The target is proteasome assembly chaperone 3 from Oomycota.

Target sequence: MISSALQTKKEQKNINGIPTNVAVSVFADRVFIVVTQLGTLGTLVEAHQKNSLGGKLQPEIHVRLGRRDDPLLLVYARQFLEHFGVSLGLPILVAIGLKDRSSGTFAAVMESVKRLLGQVQSEAVEQ

Starting nanobody, numbered sequentially along the chain: QVQLVESGGGLVQAGGSLRLSCAASGFTGIIISMRWYRQAPGKEREWVAAINAAGGYTYYADSVKGRFTISRDNAKNTVYLQMNSLKPEDTAVYYCNVYGASLSNKLVEYWGQGTQVTVSA

Predicted complex (target, then binder):
Amino acid sequence: MISSALQTKKEQKNINGIPTNVAVSVFADRVFIVVTQLGTLGTLVEAHQKNSLGGKLQPEIHVRLGRRDDPLLLVYARQFLEHFGVSLGLPILVAIGLKDRSSGTFAAVMESVKRLLGQVQSEAVEQ
Amino acid sequence: QVQLVESGGGLVQAGGSLRLSCAASGFTGIIISMRWYRQAPGKEREWVAAINAAGGYTYYADSVKGRFTISRDNAKNTVYLQMNSLKPEDTAVYYCNVYGASLSNKLVEYWGQGTQVTVSA
């Protein structure tokens, strides 16, 4: 019965002059990612791909809390799933609050998440 | 000791089907996901499919979507890979992988020894 984060890595950096907090936590049932420039958690978006009855082949992106009409946040969630969640076999839950909506910020955030998740995975014990 | 034993590989003609099985035993922690990888001669090992242990979420590499189906028998800690519409480029050694956490909440990863799949033209 594990209900807490197994491993968390986090950092704060300035992206285009804006203080940005990024955290990546691996849980037994999901990867939780926080990206905030607002000091709040912002919108909570879930991304998963499920092959149940009938075989679903496309990602499902659902806003769990917050803004439901912001396609940029859905893009972030989809990209996190595709780049990070699928090979781990885990859905993504992301809390995202952006001030800067530019593609440069998106690229910097993707690189930050990639780095932090790599740190989480490098501490895994192979057996 | 944790052991992963793959079975079900073999020789099949293009367009055919195979079902791989991987039985996991001896694991004392929590299984997060069970995954299939493959390695063709002269290439790096590549991820193929994954299934989440808790929620049944499944994930596939683009090269196999629509053709392969991963499934799990939770009672037996066994994962399956149903491979349909096989192509010569699917020829590889297929490896089972368990990604999980130990009783001390450390991330762990286990590999099977692999089973050969050969798809002839």
């Amino acid at each position: 019965m594990i209900s807490s984060a197994l491993q968390t890595k986090k950092e704060q950096k300035n992206i285009n002059g804006i203080p940005t907090n990024v955290a990546v936590s691996v849980f037994a049932d999901r990867v939780f990612i926080v990206v905030t420039q607002l000091g709040t958690l912002g919108t909570l978006v879930e991304a998963h791909q499920k092959n149940s009855l009938g075989g679903k082949l496309q990602p499902e992106i659902h806003v769990r809390l917050g803004r439901r009409d912001d396609p940029l946040l859905l893009v972030y969630a989809r990209q996190f799933l595709e780049h990070f969640g699928v090979s781990l076999g885990l859905p993504i839950l992301v809390a995202i609050g952006l001030k800067d909506r530019s593609s440069g910020t998106f690229a910097a955030v993707m690189e930050s998440v990639k780095r932090l998740l790599g740190q989480v995975q490098s501490e895994a014990v192979e057996q | 000791q944790v052991q992963l034993v793959e079975s079900g590989g073999g020789l099949v003609q293009a367009g055919g089907s195979l079902r791989l099985s991987c039985a996991a035993s001896g694991f004392t922690g929590i299984i997060i996901s069970m995954r299939w990888y493959r390695q063709a001669p002269g290439k790096e090992r590549e991820w193929v499919a994954a299934i989440n242990a808790a929620g049944g979420y499944t994930y596939y590499a683009d090269s196999v979507k629509g053709r392969f189906t991963i499934s799990r028998d939770n009672a037996k800690n066994t994962v399956y890979l149903q491979m349909n519409s096989l192509k010569p480029e699917d020829t590889a050694v297929y490896y089972c992988n368990v990604y999980g956490a130990s009783l001390s909440n450390k991330l762990v990863e286990y590999w099977g020894q692999g089973t050969q799949v050969t798809v002839s033209a």

All structures and binding effects here are computed, so experiments might show something different.

## Variant 1: p.Thr58Asp and p.Asn105Glu

The binder's Thr58, in CDR2, rests against target Asn51, and its Asn105, in CDR3, touches target Leu6. Both become acidic. The short version for this pair: likely no change in predicted binding.

Asp58 adds a hydrogen bond to target Asn51, while Glu105 shifts to target Ala5. The effects may be small or may cancel, and the starting design stays.

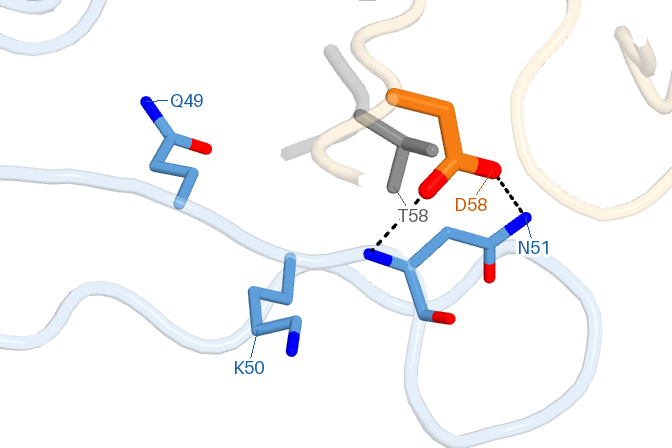
Binder mutation p.Thr58Asp near target Gln49, Lys50 and Asn51, with the old side chain gray, the new one orange and target residues blue. Only one of the repeated predictions is pictured each time, with dashes for its possible hydrogen bonds; only those that persist from model to model count as bonds in the text.

## Variant 2: p.Tyr57Asp

A short acid replaces binder Tyr57, whose ring lies against target His48 and Pro91. For this CDR2 variant, the predicted affinity holds steady, and the mutation is not kept.

Asp57 has no lasting contact with the target, which suggests that the ring contributes little in this design.

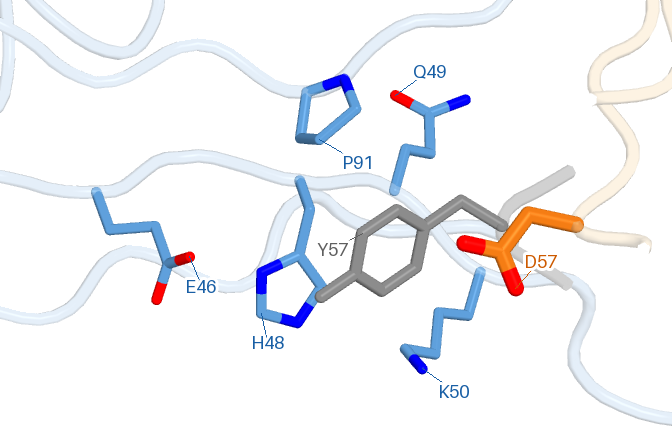
Binder mutation p.Tyr57Asp beside target His48, Gln49, Lys50 and Pro91.

## Variant 3: p.Ser33Trp and p.Tyr99Phe

Ser33 in CDR1 hydrogen-bonds to the backbone of target Leu88 and touches target Gly89, while Tyr99 in CDR3 leans on that same leucine. Together, the mutations are predicted to make a far looser binder than the best design so far.

The complex cannot be modelled reliably, and both are dropped. Tryptophan may be too bulky so near the target backbone, but its effect cannot be separated from the loss of the tyrosine hydroxyl.

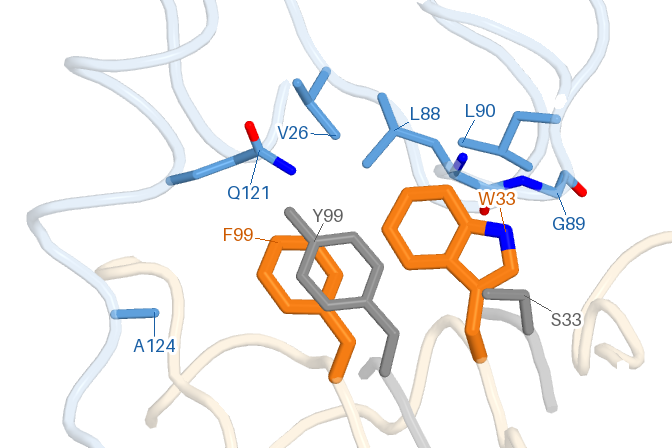
Binder mutations p.Ser33Trp and p.Tyr99Phe with target Leu88, Gly89, Leu90 and Gln121.

## Variant 4: p.Val108Met

The binder is changed at Val108, a CDR3 residue that only grazes Val125 and Gln127 in the target's terminal strand. What follows is a predicted enhancement of binding, and p.Val108Met is carried forward.

Met108 settles against both residues, and binder Lys106 now also reaches target Val125. The longer, flexible side chain probably spans a gap that valine leaves open.

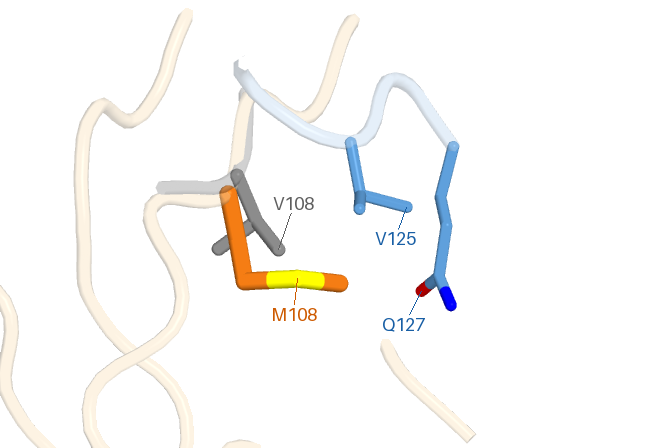
Binder mutation p.Val108Met next to target Val125 and Gln127.

## Variant 5: p.Leu107Pro

Leu107 in CDR3 contacts target Leu6, Gln7 and Ala124, and its backbone hydrogen-bonds to that of target Val125. In the prediction, proline renders the nanobody far less potent at binding, so leucine stays.

No dependable binding geometry emerges. Proline lacks an amide hydrogen and restricts the backbone, so it plausibly disrupts pairing with the target strand.

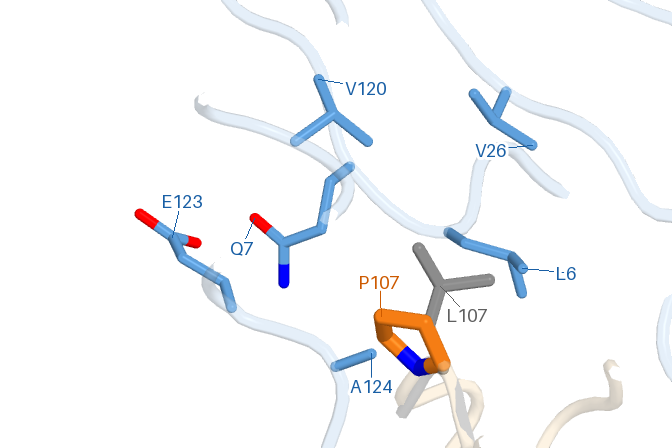
Binder mutation p.Leu107Pro among target Leu6, Gln7 and Ala124.

## Variant 6: p.Tyr59Trp

Tyr59 in CDR2 nestles among target Gln49, Val86, Gly89 and Leu90. The short version for p.Tyr59Trp: much worse predicted binding, and the mutation is discarded.

The binder's placement becomes too uncertain to read contacts from. Although both residues are aromatic, the larger indole may not fit the space that tyrosine occupies.

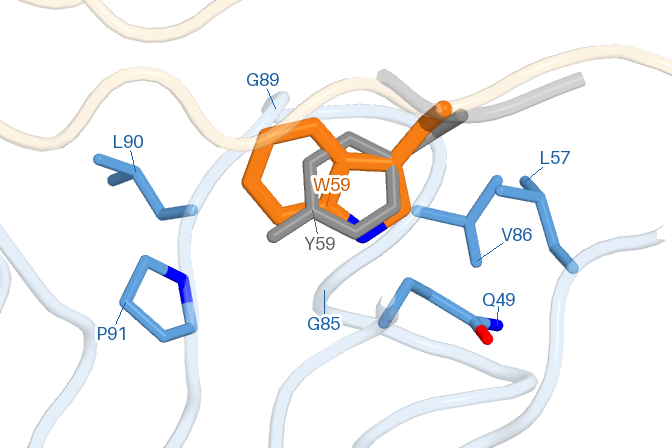
Binder mutation p.Tyr59Trp with target Gln49, Val86, Gly89 and Leu90.

## Variant 7: p.Tyr99Ile

Binder Tyr99, which rests on target Leu88, gives way to a branched aliphatic residue. For the p.Tyr99Ile variant, the computed affinity declines steeply, and tyrosine is retained.

There is no trustworthy model of the new contacts. One possibility is that isoleucine, though hydrophobic, lacks the reach and flat face this site needs.

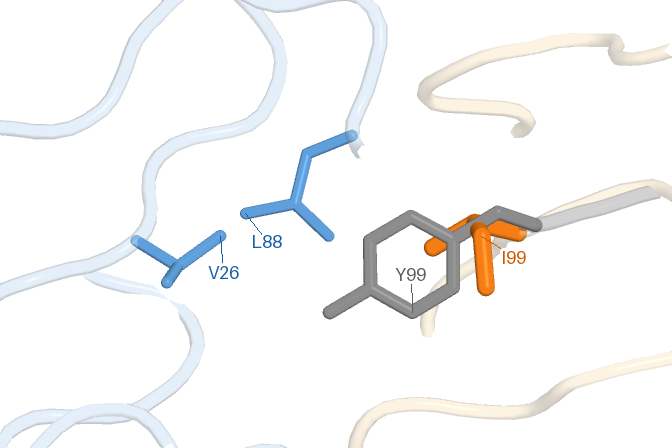
Binder mutation p.Tyr99Ile near target Val26 and Leu88.

## Variant 8: p.Glu109Leu

Glu109 in CDR3 pairs through its backbone with target Val125 and Gln127, placing its negative charge near target Glu126. Leucine is predicted to make a far tighter binder than the best design so far, and it is adopted.

Leu109 keeps the backbone hydrogen bonds and lies against target Ala124 and Glu126. Elsewhere, binder Ala54 meets target Asp29, and binder Tyr99 touches and hydrogen-bonds to target Gln121. The gain probably comes from trading charge repulsion for close packing while preserving the strand pairing.

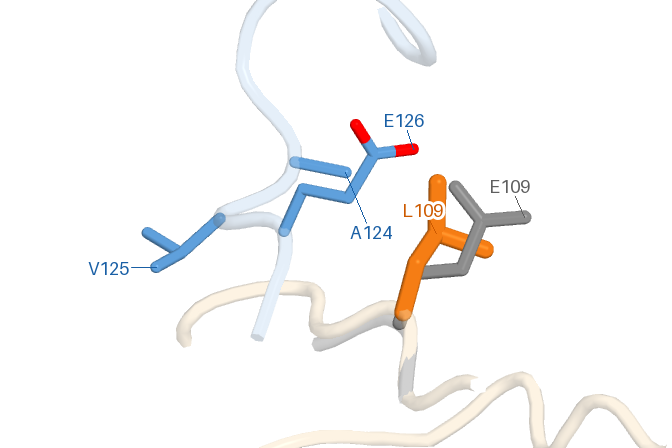
Binder mutation p.Glu109Leu alongside target Ala124, Val125 and Glu126.

## Variant 9: p.Tyr59Arg

The binder is changed by p.Tyr59Arg, which puts a flexible, positive side chain where the ring meets target Gln49, Val86, Gly89 and Leu90. What follows is a severe impairment of predicted binding, so Tyr59 remains.

The model finds no convincing arrangement of the complex. A charge may be poorly tolerated against this largely nonpolar patch.

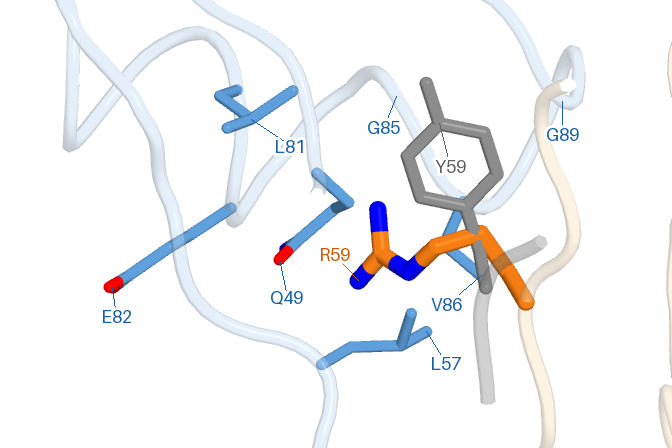
Binder mutation p.Tyr59Arg with target Gln49, Glu82, Val86 and Gly89.

## Variant 10: p.Tyr59Phe

This mutation removes only the hydroxyl from binder Tyr59, still seated among target Gln49, Val86, Gly89 and Leu90. It renders the nanobody less potent at binding in the model and is not kept.

Phe59 holds the other contacts but loses target Gln49. Binder Asn52 also loses its hydrogen bond to the target Gly89 backbone, and binder Ala54 parts from target Asp29. With the tryptophan and arginine results, this suggests that the ring supplies the fit and the hydroxyl helps seat CDR2.

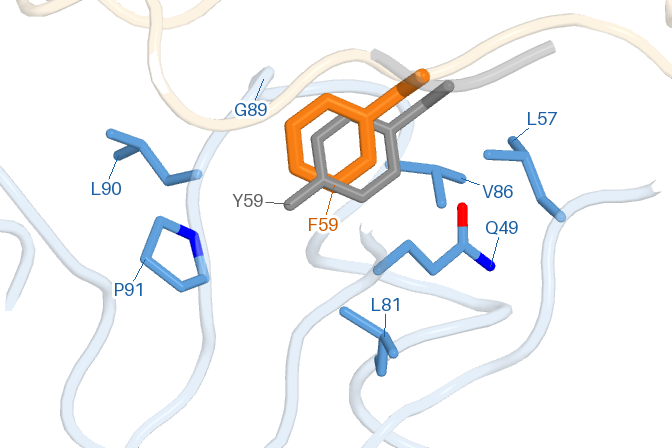
Binder mutation p.Tyr59Phe among target Gln49, Val86, Gly89 and Leu90.

## Variant 11: p.Met108Val

Binder Met108, lying across target Val125 and Gln127, returns to valine, now with Leu109 as its neighbor. The short version for p.Met108Val: binding is expected to be worse, and methionine stays.

Valine again only brushes the strand. The hydrogen bonds from binder Asn52 to target Gly89 and from binder Tyr99 to target Gln121 disappear, as does binder Ala54's contact with target Asp29. Packing here may therefore steady distant parts of the interface.

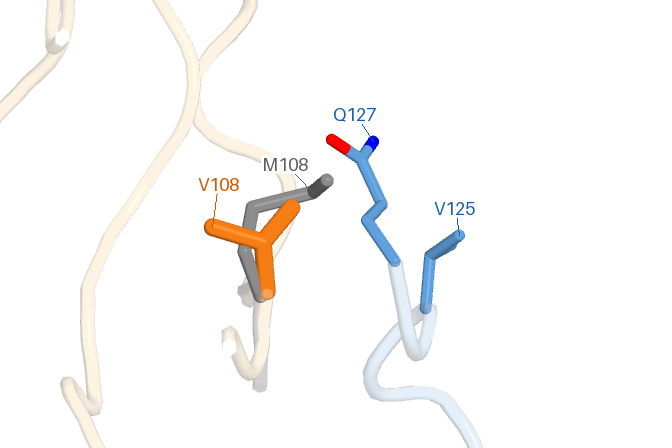
Binder mutation p.Met108Val beside target Val125 and Gln127.

## Variant 12: p.Met108Leu

Leucine, similar in size but branched, replaces binder Met108 over target Val125 and Gln127. For this variant, the modelled affinity declines sharply, and Met108 is retained.

Leu108 touches target Gln127 but misses Val125, and binder Ala54 loses target Asp29. An unbranched chain seems to fit best, though the contacts do not explain why leucine costs more than valine.

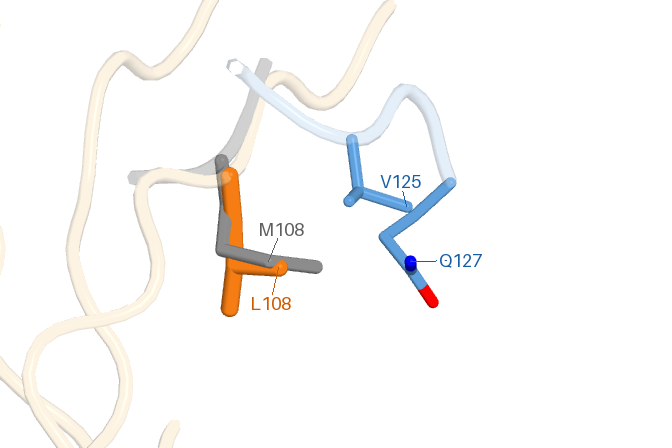
Binder mutation p.Met108Leu with target Val125 and Gln127.

## Variant 13: p.Gly55Tyr

Gly55 in CDR2 has no persistent contact with the target. Tyrosine here is expected to make a tighter binder than the best design so far, and it is carried forward.

Tyr55 hydrogen-bonds to target Asp29 and Arg30 and rests against target Asp29 and Pro91, although binder Ile32 loses touch with target Leu6. A ring with a polar tip appears well matched to a surface where proline sits beside charged residues.

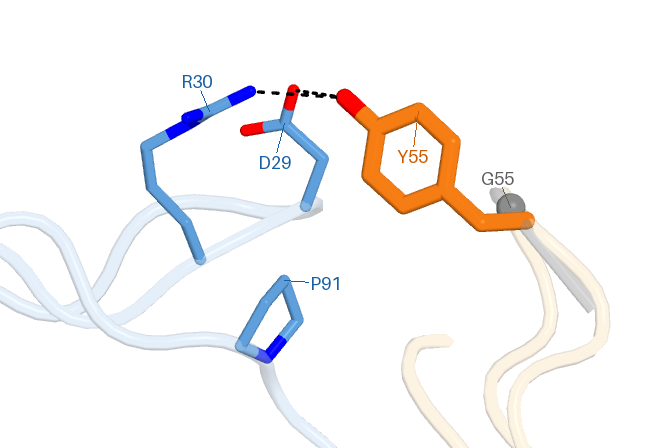
Binder mutation p.Gly55Tyr near target Asp29, Arg30 and Pro91.

## Variant 14: p.Tyr99Leu

The binder is changed at Tyr99, which now touches target Leu88 and Gln121 and hydrogen-bonds to the latter. What follows from leucine is impaired binding in the prediction, so the mutation is dropped.

Leu99 only skims target Leu88 and Leu90, and binder Leu107 slips away from target Leu6. As with isoleucine, a shorter aliphatic chain seems unable to replace tyrosine's reach, and it offers no side-chain hydrogen bond.

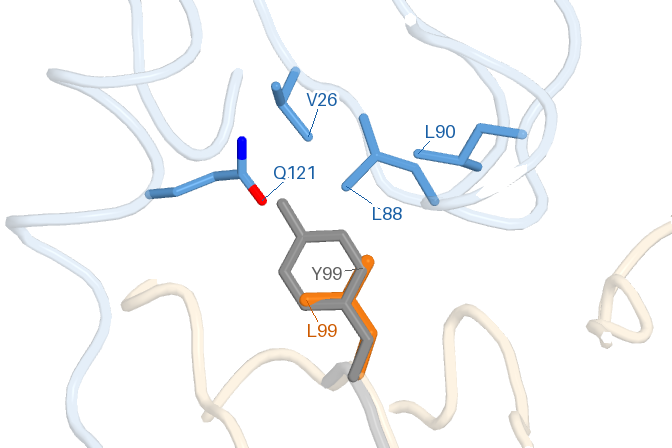
Binder mutation p.Tyr99Leu with target Val26, Leu88, Leu90 and Gln121.

## Variant 15: p.Ile32Leu and p.Leu107Met

Ile32 in CDR1 contacts target Ala28 and Leu90. Leu107 in CDR3 contacts target Leu6 and Ala124 and pairs with the backbone of target Val125. Together, the mutations render the nanobody more potent at binding in the model, and both are kept.

The existing contacts persist, while Leu32 adds target Leu6 and Met107 adds target Gln7. Binder Tyr99 also reaches target Leu90, and binder Asn105 gains a backbone hydrogen bond with target Gln7. The reshaped side chains may fill this region more fully, but neither mutation can be credited alone.

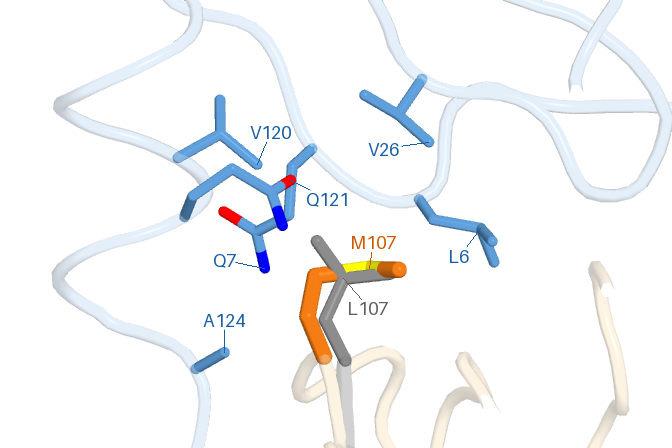
Binder mutation p.Leu107Met among target Leu6, Gln7 and Ala124.

## Variant 16: p.Asn105Tyr

Binder Asn105 touches target Leu6 and makes a backbone hydrogen bond with target Gln7. The short version for p.Asn105Tyr: likely no change in computed binding, so asparagine stays.

Tyr105 makes the same contacts, while binder Ala101 loses target Leu6. The ring finds no new partner, which may be why its extra bulk brings no benefit.

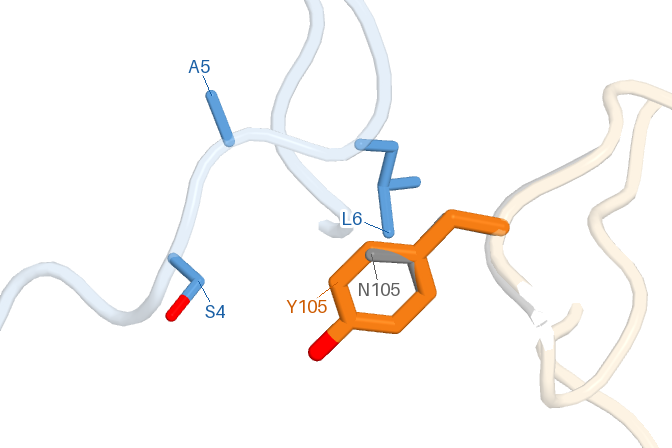
Binder mutation p.Asn105Tyr beside target Ser4, Ala5 and Leu6.

## Variant 17: p.Tyr55Asn

Binder Tyr55 hydrogen-bonds to target Asp29 and Arg30 and leans on target Pro91. For the variant with the smaller, polar asparagine, the predicted affinity declines, and tyrosine is retained.

Asn55 makes no stable target contact. Binder Ala54, Tyr57 and Tyr99 also lose target Asp29, Pro91 and Leu90, respectively. A polar group apparently helps here only if the side chain can carry it to the target.

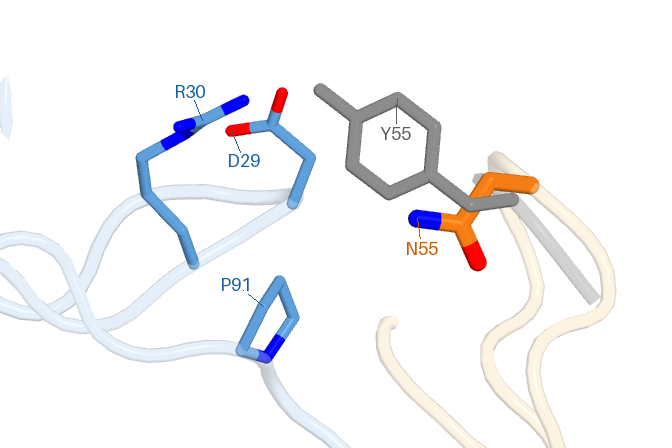
Binder mutation p.Tyr55Asn with target Asp29, Arg30 and Pro91.

## Variant 18: p.Ser33Ala

Binder Ser33 hydrogen-bonds to the target Leu88 backbone and touches target Gly89. Alanine is predicted to make the binder neither tighter nor looser than the best design so far, and serine stays.

Ala33 keeps the contact with target Gly89 but loses the hydrogen bond. Binder Arg35 now bonds to the target Leu88 backbone, which may compensate.

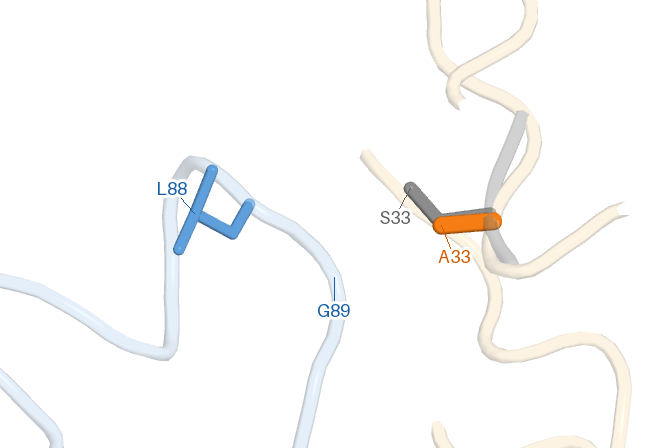
Binder mutation p.Ser33Ala next to target Leu88 and Gly89.

## The resulting design and what the predictions favor

The best design overall carries p.Ile32Leu, p.Gly55Tyr, p.Leu107Met, p.Val108Met and p.Glu109Leu. Its predicted binding is far better than that of the starting nanobody, and its interface is modelled with confidence.

Final sequence: QVQLVESGGGLVQAGGSLRLSCAASGFTGIILSMRWYRQAPGKEREWVAAINAAYGYTYYADSVKGRFTISRDNAKNTVYLQMNSLKPEDTAVYYCNVYGASLSNKMMLYWGQGTQVTVSA

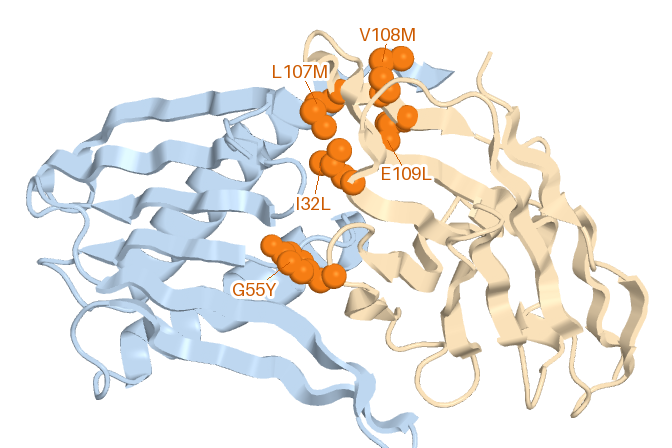
The whole final complex, with the target pale blue, the binder pale orange and side chains that differ from the start as orange spheres.

The predictions favor a CDR3 that pairs its backbone with the target strand from Val125 to Gln127. Along this stretch of the binder, they prefer methionine at 108 and an uncharged, hydrophobic leucine at 109, opposite target Glu126. Binder Leu32 and Met107 are favored as a pair around target Leu6 and Gln7.

Tyrosine is the preferred residue among those tried at binder positions 55, 59 and 99. It reaches target Asp29, Arg30 and Pro91 from 55, fits among target Gln49, Val86 and Gly89 from 59, and bridges target Leu88 and Gln121 from 99. Binder position 33 accepts either serine or alanine, and the changes tried at 57, 58 and 105 make little net difference.

In the binder, the predictions argue against proline at 107, valine or leucine at 108, a negative charge at 109, and replacing the tyrosines at 55, 59 or 99. Bulk at 33 is also suspect, although it is tested only alongside another mutation.